Client: A tryptophan sits on a strand in the middle of this site. The target is a Fis family transcriptional regulator from Gammaproteobacteria: MRKTDKKTENQLRVILTDVCNHALETYPGFQWLTHQVNYSSFPDSLRIVCVFDIRENLSHFLAEQGKPALDTLIHQKLNAAGIRLKKPASQIHYDTEESCALENNGQWAERLR

The starting design is a 77-residue minibinder: QEEEMSEEEFRERIRRAARQLRDLMHELIQSFEDDSSEAQELFNKAKELQRRLRRRVDDGELEEIVEELEELIEELQ

What lies against that tryptophan?

Consultant: Binder M25, I29, F43 and K47, from two helices, all rest on target W32. Every structure and outcome here is a computed prediction, untested by experiment.

Client: Take I29→L/R54→F. Binder I29 touches target W32, T34 and L112, while R54 lies against L24 and hydrogen-bonds to the F30 backbone. Stronger or weaker?

Consultant: Stronger, as predicted, so this becomes the working design. L29 adds target W108, and F54 trades the hydrogen bond for contact with N21 while keeping L24. Better nonpolar packing may explain it, though neither mutation is isolated.

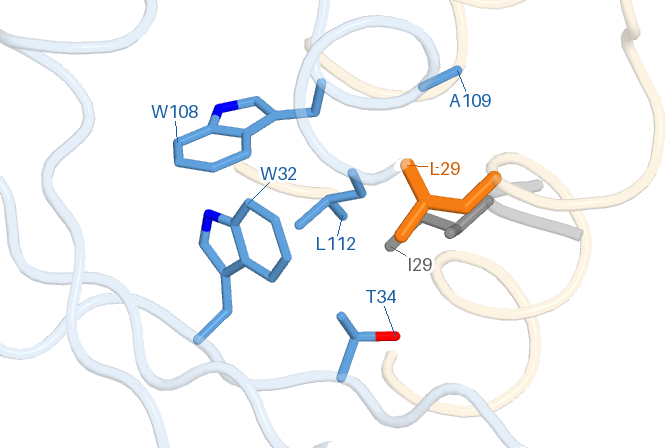
I29→L beside target W32, T34, W108 and L112, with the old side chain gray, the new one orange and target residues blue. Dashes in these pictures mark polar contacts in a single prediction; the text counts only contacts that most of the models share.

Client: Binder E33 only grazes target R113. How does E33→R compare with the working design?

Consultant: Predicted binding is about the same, so the working design stays. R33 hydrogen-bonds to R113 through its backbone, which needs no particular side chain.

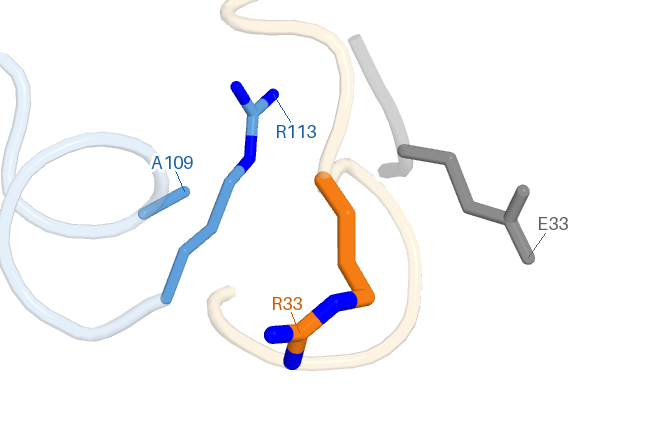
E33→R near target A109 and R113.

Client: Any penalty from E27→Q/E33→D/K47→V/Q50→E? Binder E27 pairs with target R13, E33 skims R113, K47 lies on W32 and pairs with E97, and Q50 touches L24.

Consultant: Yes, a large predicted penalty. The binder shifts, Q27 and D33 hold no steady contact, V47 meets target W32 and W108, and E50 hardly reaches L33. Losing both salt bridges is a plausible cause.

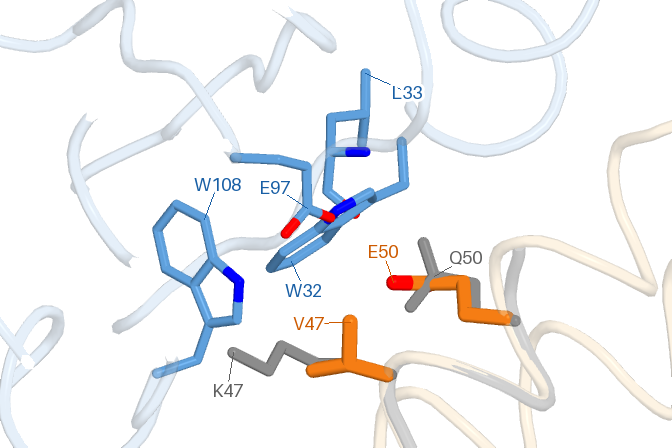
K47→V and Q50→E near target W32, L33, E97 and W108, with the old binder laid onto the new pose.

Client: Should K47→M alone be avoided? The binder's lysine has those contacts with target W32 and E97.

Consultant: Yes, predicted binding drops. Methionine touches both but cannot form the salt bridge, suggesting that the charge matters. Binder R51 gains a hydrogen bond to target Q31, while Q40 loses one to Q107.

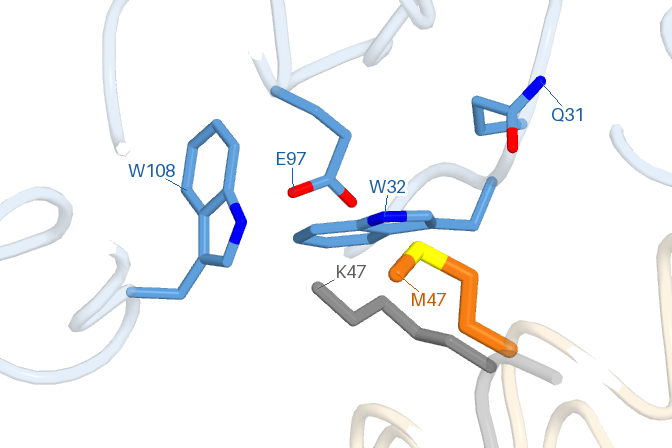
K47→M among target Q31, W32, E97 and W108.

Client: Would R19→W/R22→T/F43→I/F54→Y strengthen the grip? Binder R19 touches target T17, and R22 spans L16, T17 and C20, hydrogen-bonding to T17 and the L33 backbone. F43 rests on W32 and W108, and F54 on N21 and L24.

Consultant: No, the predicted grip is far weaker. The binder has no reliable placement, so there are no new contacts to interpret and no single mutation to blame.

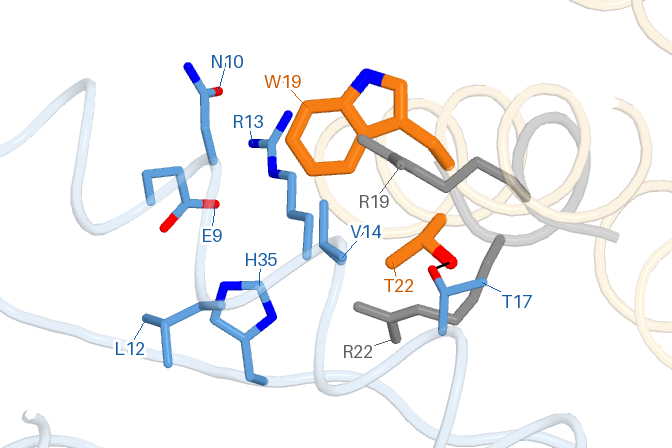
R22→T and R19→W near target R13, V14, T17 and H35.

Client: Next is R22→Q/H26→F/E27→D/F32→M. Binder R22 has the contacts just described, H26 hydrogen-bonds to target R13 and touches H35, E27 pairs with R13, and F32 currently has no steady partner. Stronger or weaker?

Consultant: Stronger in the prediction, and all four carry forward. Q22 still touches target T17 and C20, F26 lies against R13, T34 and H35, D27 keeps the salt bridge, and M32 reaches A109. Binder Q30 also gains hydrogen bonds to target E9 and R13. Added packing around a preserved charge pair may be what helps.

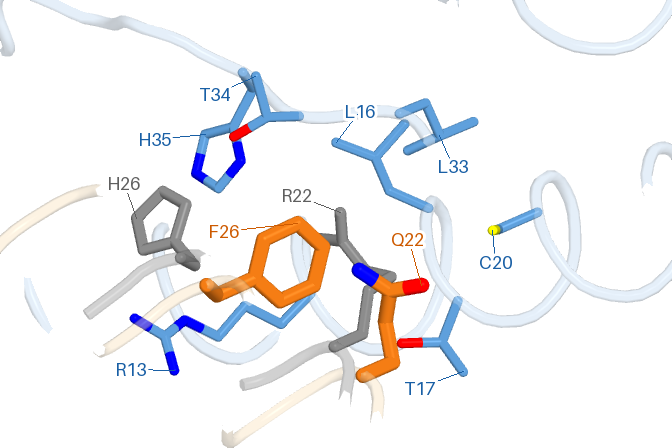
R22→Q and H26→F near target R13, T17, C20, T34 and H35.

Client: How does D27→K compare, given the binder aspartate's salt bridge to target R13?

Consultant: It is predicted to bind far more weakly. K27 scarcely reaches R13. An attraction gives way to two positive charges, so this position very likely wants an acid.

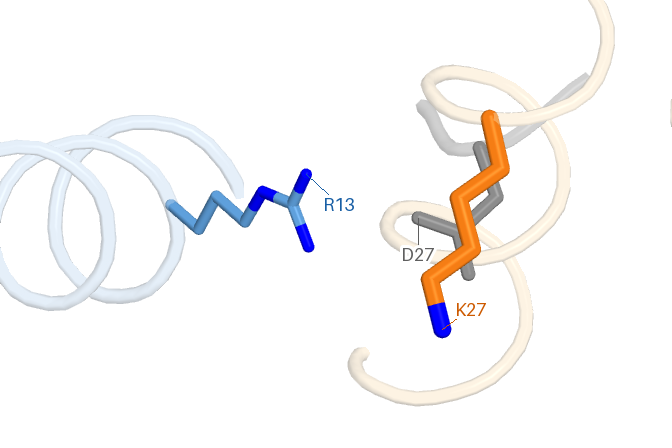
D27→K beside target R13.

Client: Any penalty from Q30→G/F43→I? Binder Q30 hydrogen-bonds to target E9 and R13, and F43 rests on W32.

Consultant: Yes, a large one is predicted. Neither replacement keeps a steady contact. Glycine has no side chain for those bonds and tends to loosen helices, while isoleucine lacks the ring's broad face. Either could be responsible.

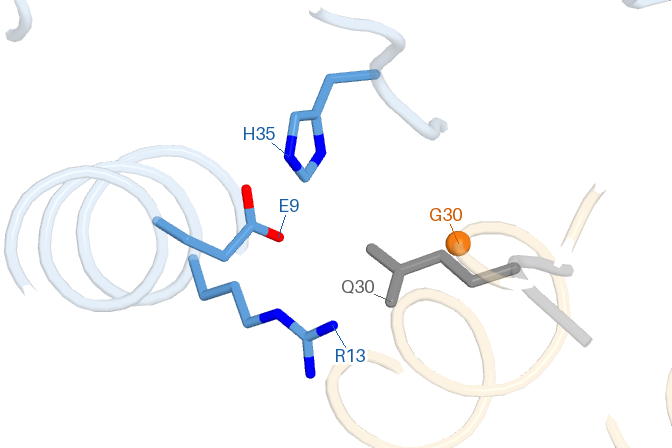
Q30→G near target E9, R13 and H35.

Client: Binder Q40 lies against target Q107. Should Q40→E be avoided?

Consultant: Not necessarily; it is predicted to be neutral, and Q40 stays. The similarly shaped glutamate also touches Q107, so this spot seems to tolerate a charge.

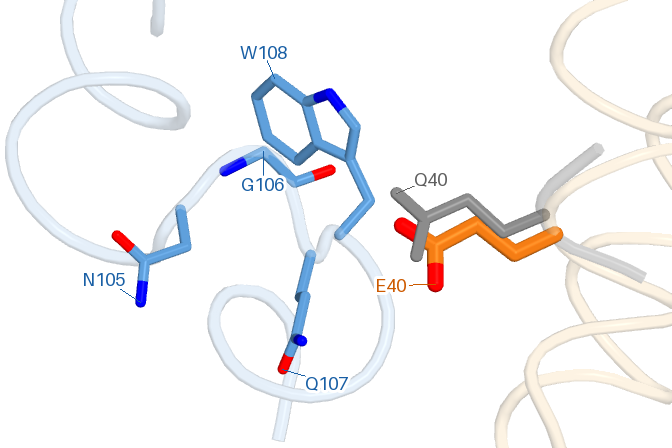
Q40→E beside target N105, G106, Q107 and W108.

Client: Would Q30→S/R51→E tighten the hold? Binder Q30 bonds to target E9 and R13, while R51 just brushes Q31.

Consultant: No, the modelled hold weakens. Neither new residue has a steady partner. Serine is probably too short to replace glutamine's bonds, though the charge reversal at 51 may contribute.

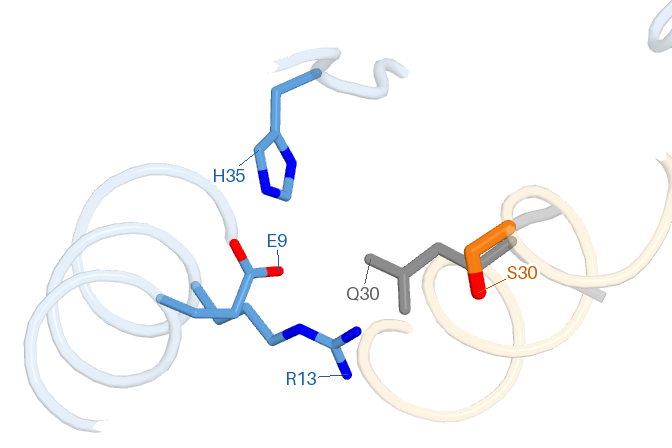
Q30→S near target E9, R13 and H35.

Client: F43→R replaces the binder's ring on target W32. Stronger or weaker?

Consultant: Far weaker, by prediction, with no dependable binding position. This mutation stands alone, suggesting that the spot needs nonpolar packing that a charged, flexible arginine cannot supply.

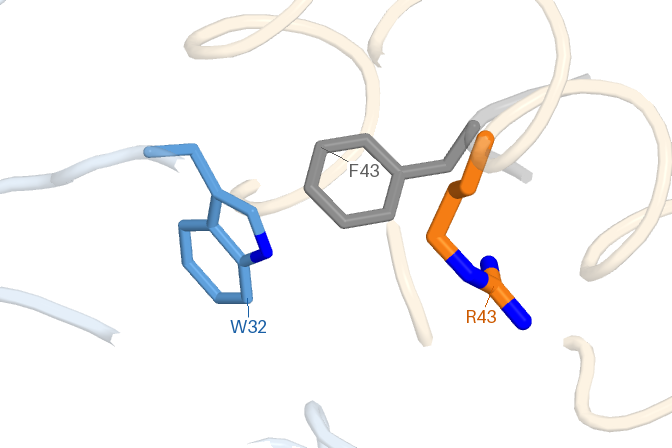
F43→R beside target W32.

Client: Binder A18 barely meets target N21. How does A18→Q compare?

Consultant: It is predicted to bind more tightly and joins the working design. Q18 still only skims N21, so its own contacts don't explain the gain. Farther away, binder D34 gains a salt bridge to target R113 and a hydrogen bond to the E110 backbone.

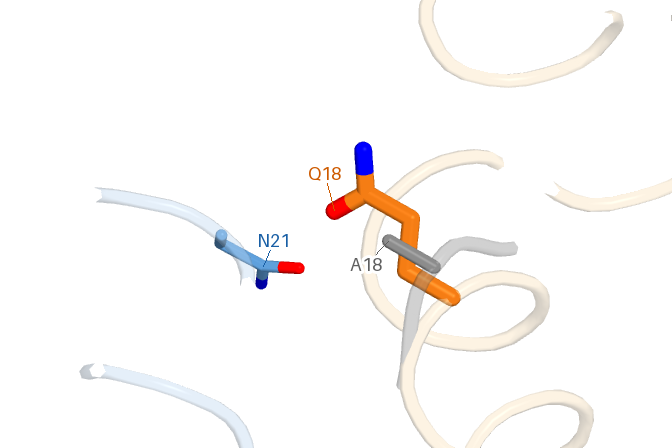
A18→Q near target N21.

Client: Any penalty from R56→K? That binder loop residue has no steady target contact.

Consultant: None predicted, and no bonus either, so R56 stays. Lysine keeps the charge and likewise finds no partner.

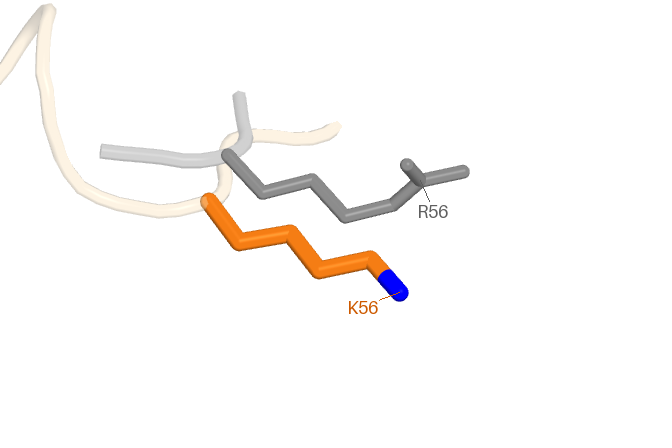
R56→K, with no target residue close enough to draw.

Client: Should R19→V/F43→Y/K47→H be avoided? Binder R19 touches target T17, F43 and K47 both rest on W32, and K47 pairs with E97.

Consultant: Yes, predicted binding falls sharply, and no trustworthy pose emerges. Mostly neutral histidine would be a poor partner for E97, and tyrosine adds a polar hydroxyl near W32, but the three effects cannot be separated.

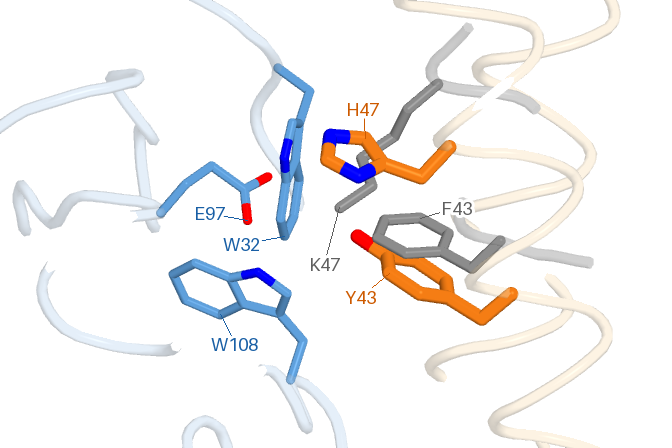
K47→H and F43→Y near target W32, E97 and W108.

Client: Would Q30→E/K47→R improve the grip? Binder Q30 bonds to target E9 and R13, while K47 contacts W32 and E97.

Consultant: No, the predicted grip is much weaker. R47 keeps both contacts, salt bridge included. E30 pairs with target R13 but sits near the like charge of E9, and binder D23 loses its own bridge to R13. Repulsion from E9 is a reasonable suspect, though arginine is not cleared.

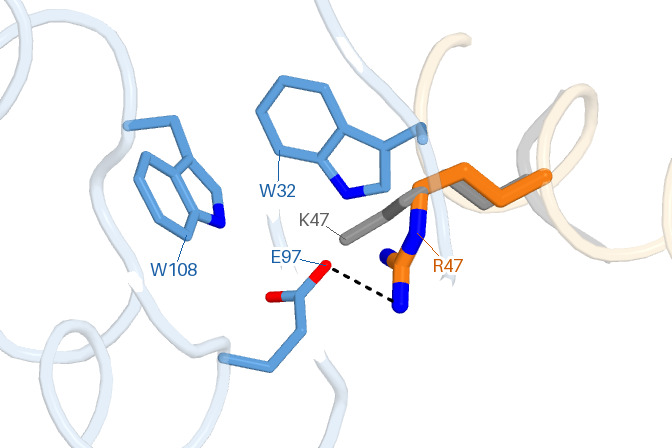
K47→R near target W32, E97 and W108.

Client: Now D23→M/Q50→V/F54→Q. In the working design, D23 pairs with target R13, Q50 touches L24, and F54 touches N21 and L24. Stronger or weaker?

Consultant: Stronger, as computed, and all three are kept. M23 lies along target R13 and V14, and V50 meets Q31. Q54 keeps L24 and hydrogen-bonds to Q31 and the F30 backbone. Binder R15 gains a salt bridge to target E25, and Q18 reaches L24, though Q30 loses its bond to E9. The new packing and polar bonds together seem to outweigh the losses.

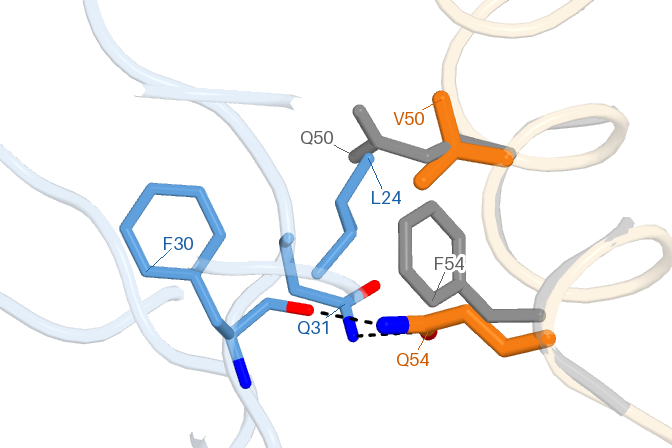
F54→Q and Q50→V near target L24, F30 and Q31, with the old binder laid onto the new pose.

Client: How does R15→Q/L29→I compare? Binder R15 pairs with target E25 and bonds through its backbone to N21, while L29 touches W32 and T34.

Consultant: Predicted binding is about equal, so neither is adopted. Q15 keeps the backbone bond and hydrogen-bonds to E25, while I29 touches the same two residues. Both replacements seem to do much the same job.

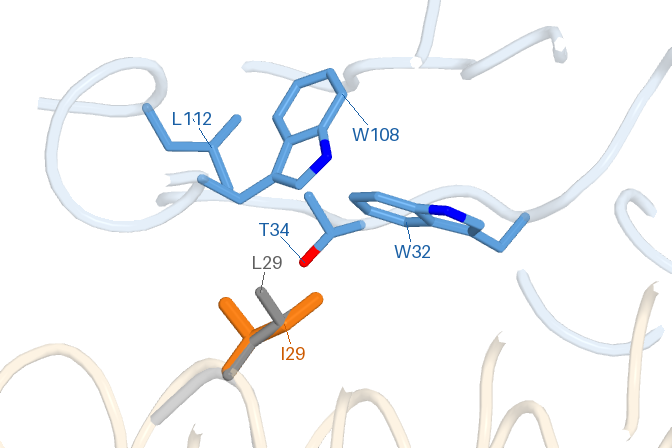
L29→I beside target W32, T34, W108 and L112.

Client: Which design is best overall?

Consultant: The working design reached with D23→M/Q50→V/F54→Q. It has a confidently modelled interface and is predicted to bind far better than the start: QEEEMSEEEFRERIRRAQRQLQMLMFDLLQSMEDDSSEAQELFNKAKELVRRLQRRVDDGELEEIVEELEELIEELQ

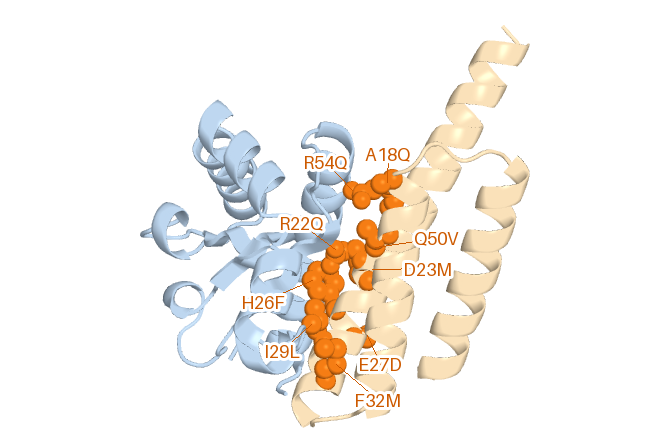
The whole final complex, with the target pale blue, the binder pale orange and side chains that differ from the start as orange spheres.

Client: So what does this target want?

Consultant: The predictions favor nonpolar cover for target W32, from binder M25, leucine or isoleucine at 29, and F43, with K47 alongside reaching target E97. Around target R13, they favor an acid at binder 27, glutamine at 30, and packing from F26 and M23. Binder Q22 and Q54 add hydrogen bonds to the target backbone, and Q18 helps for unclear reasons. Binder 33, 40 and 56 tolerate the replacements tried.

The clearest things to avoid in the binder are a positive charge at 27, arginine at 43 and losing the charge at 47. The predictions also disfavor a short or acidic residue at 30, though that evidence comes only from combined mutations.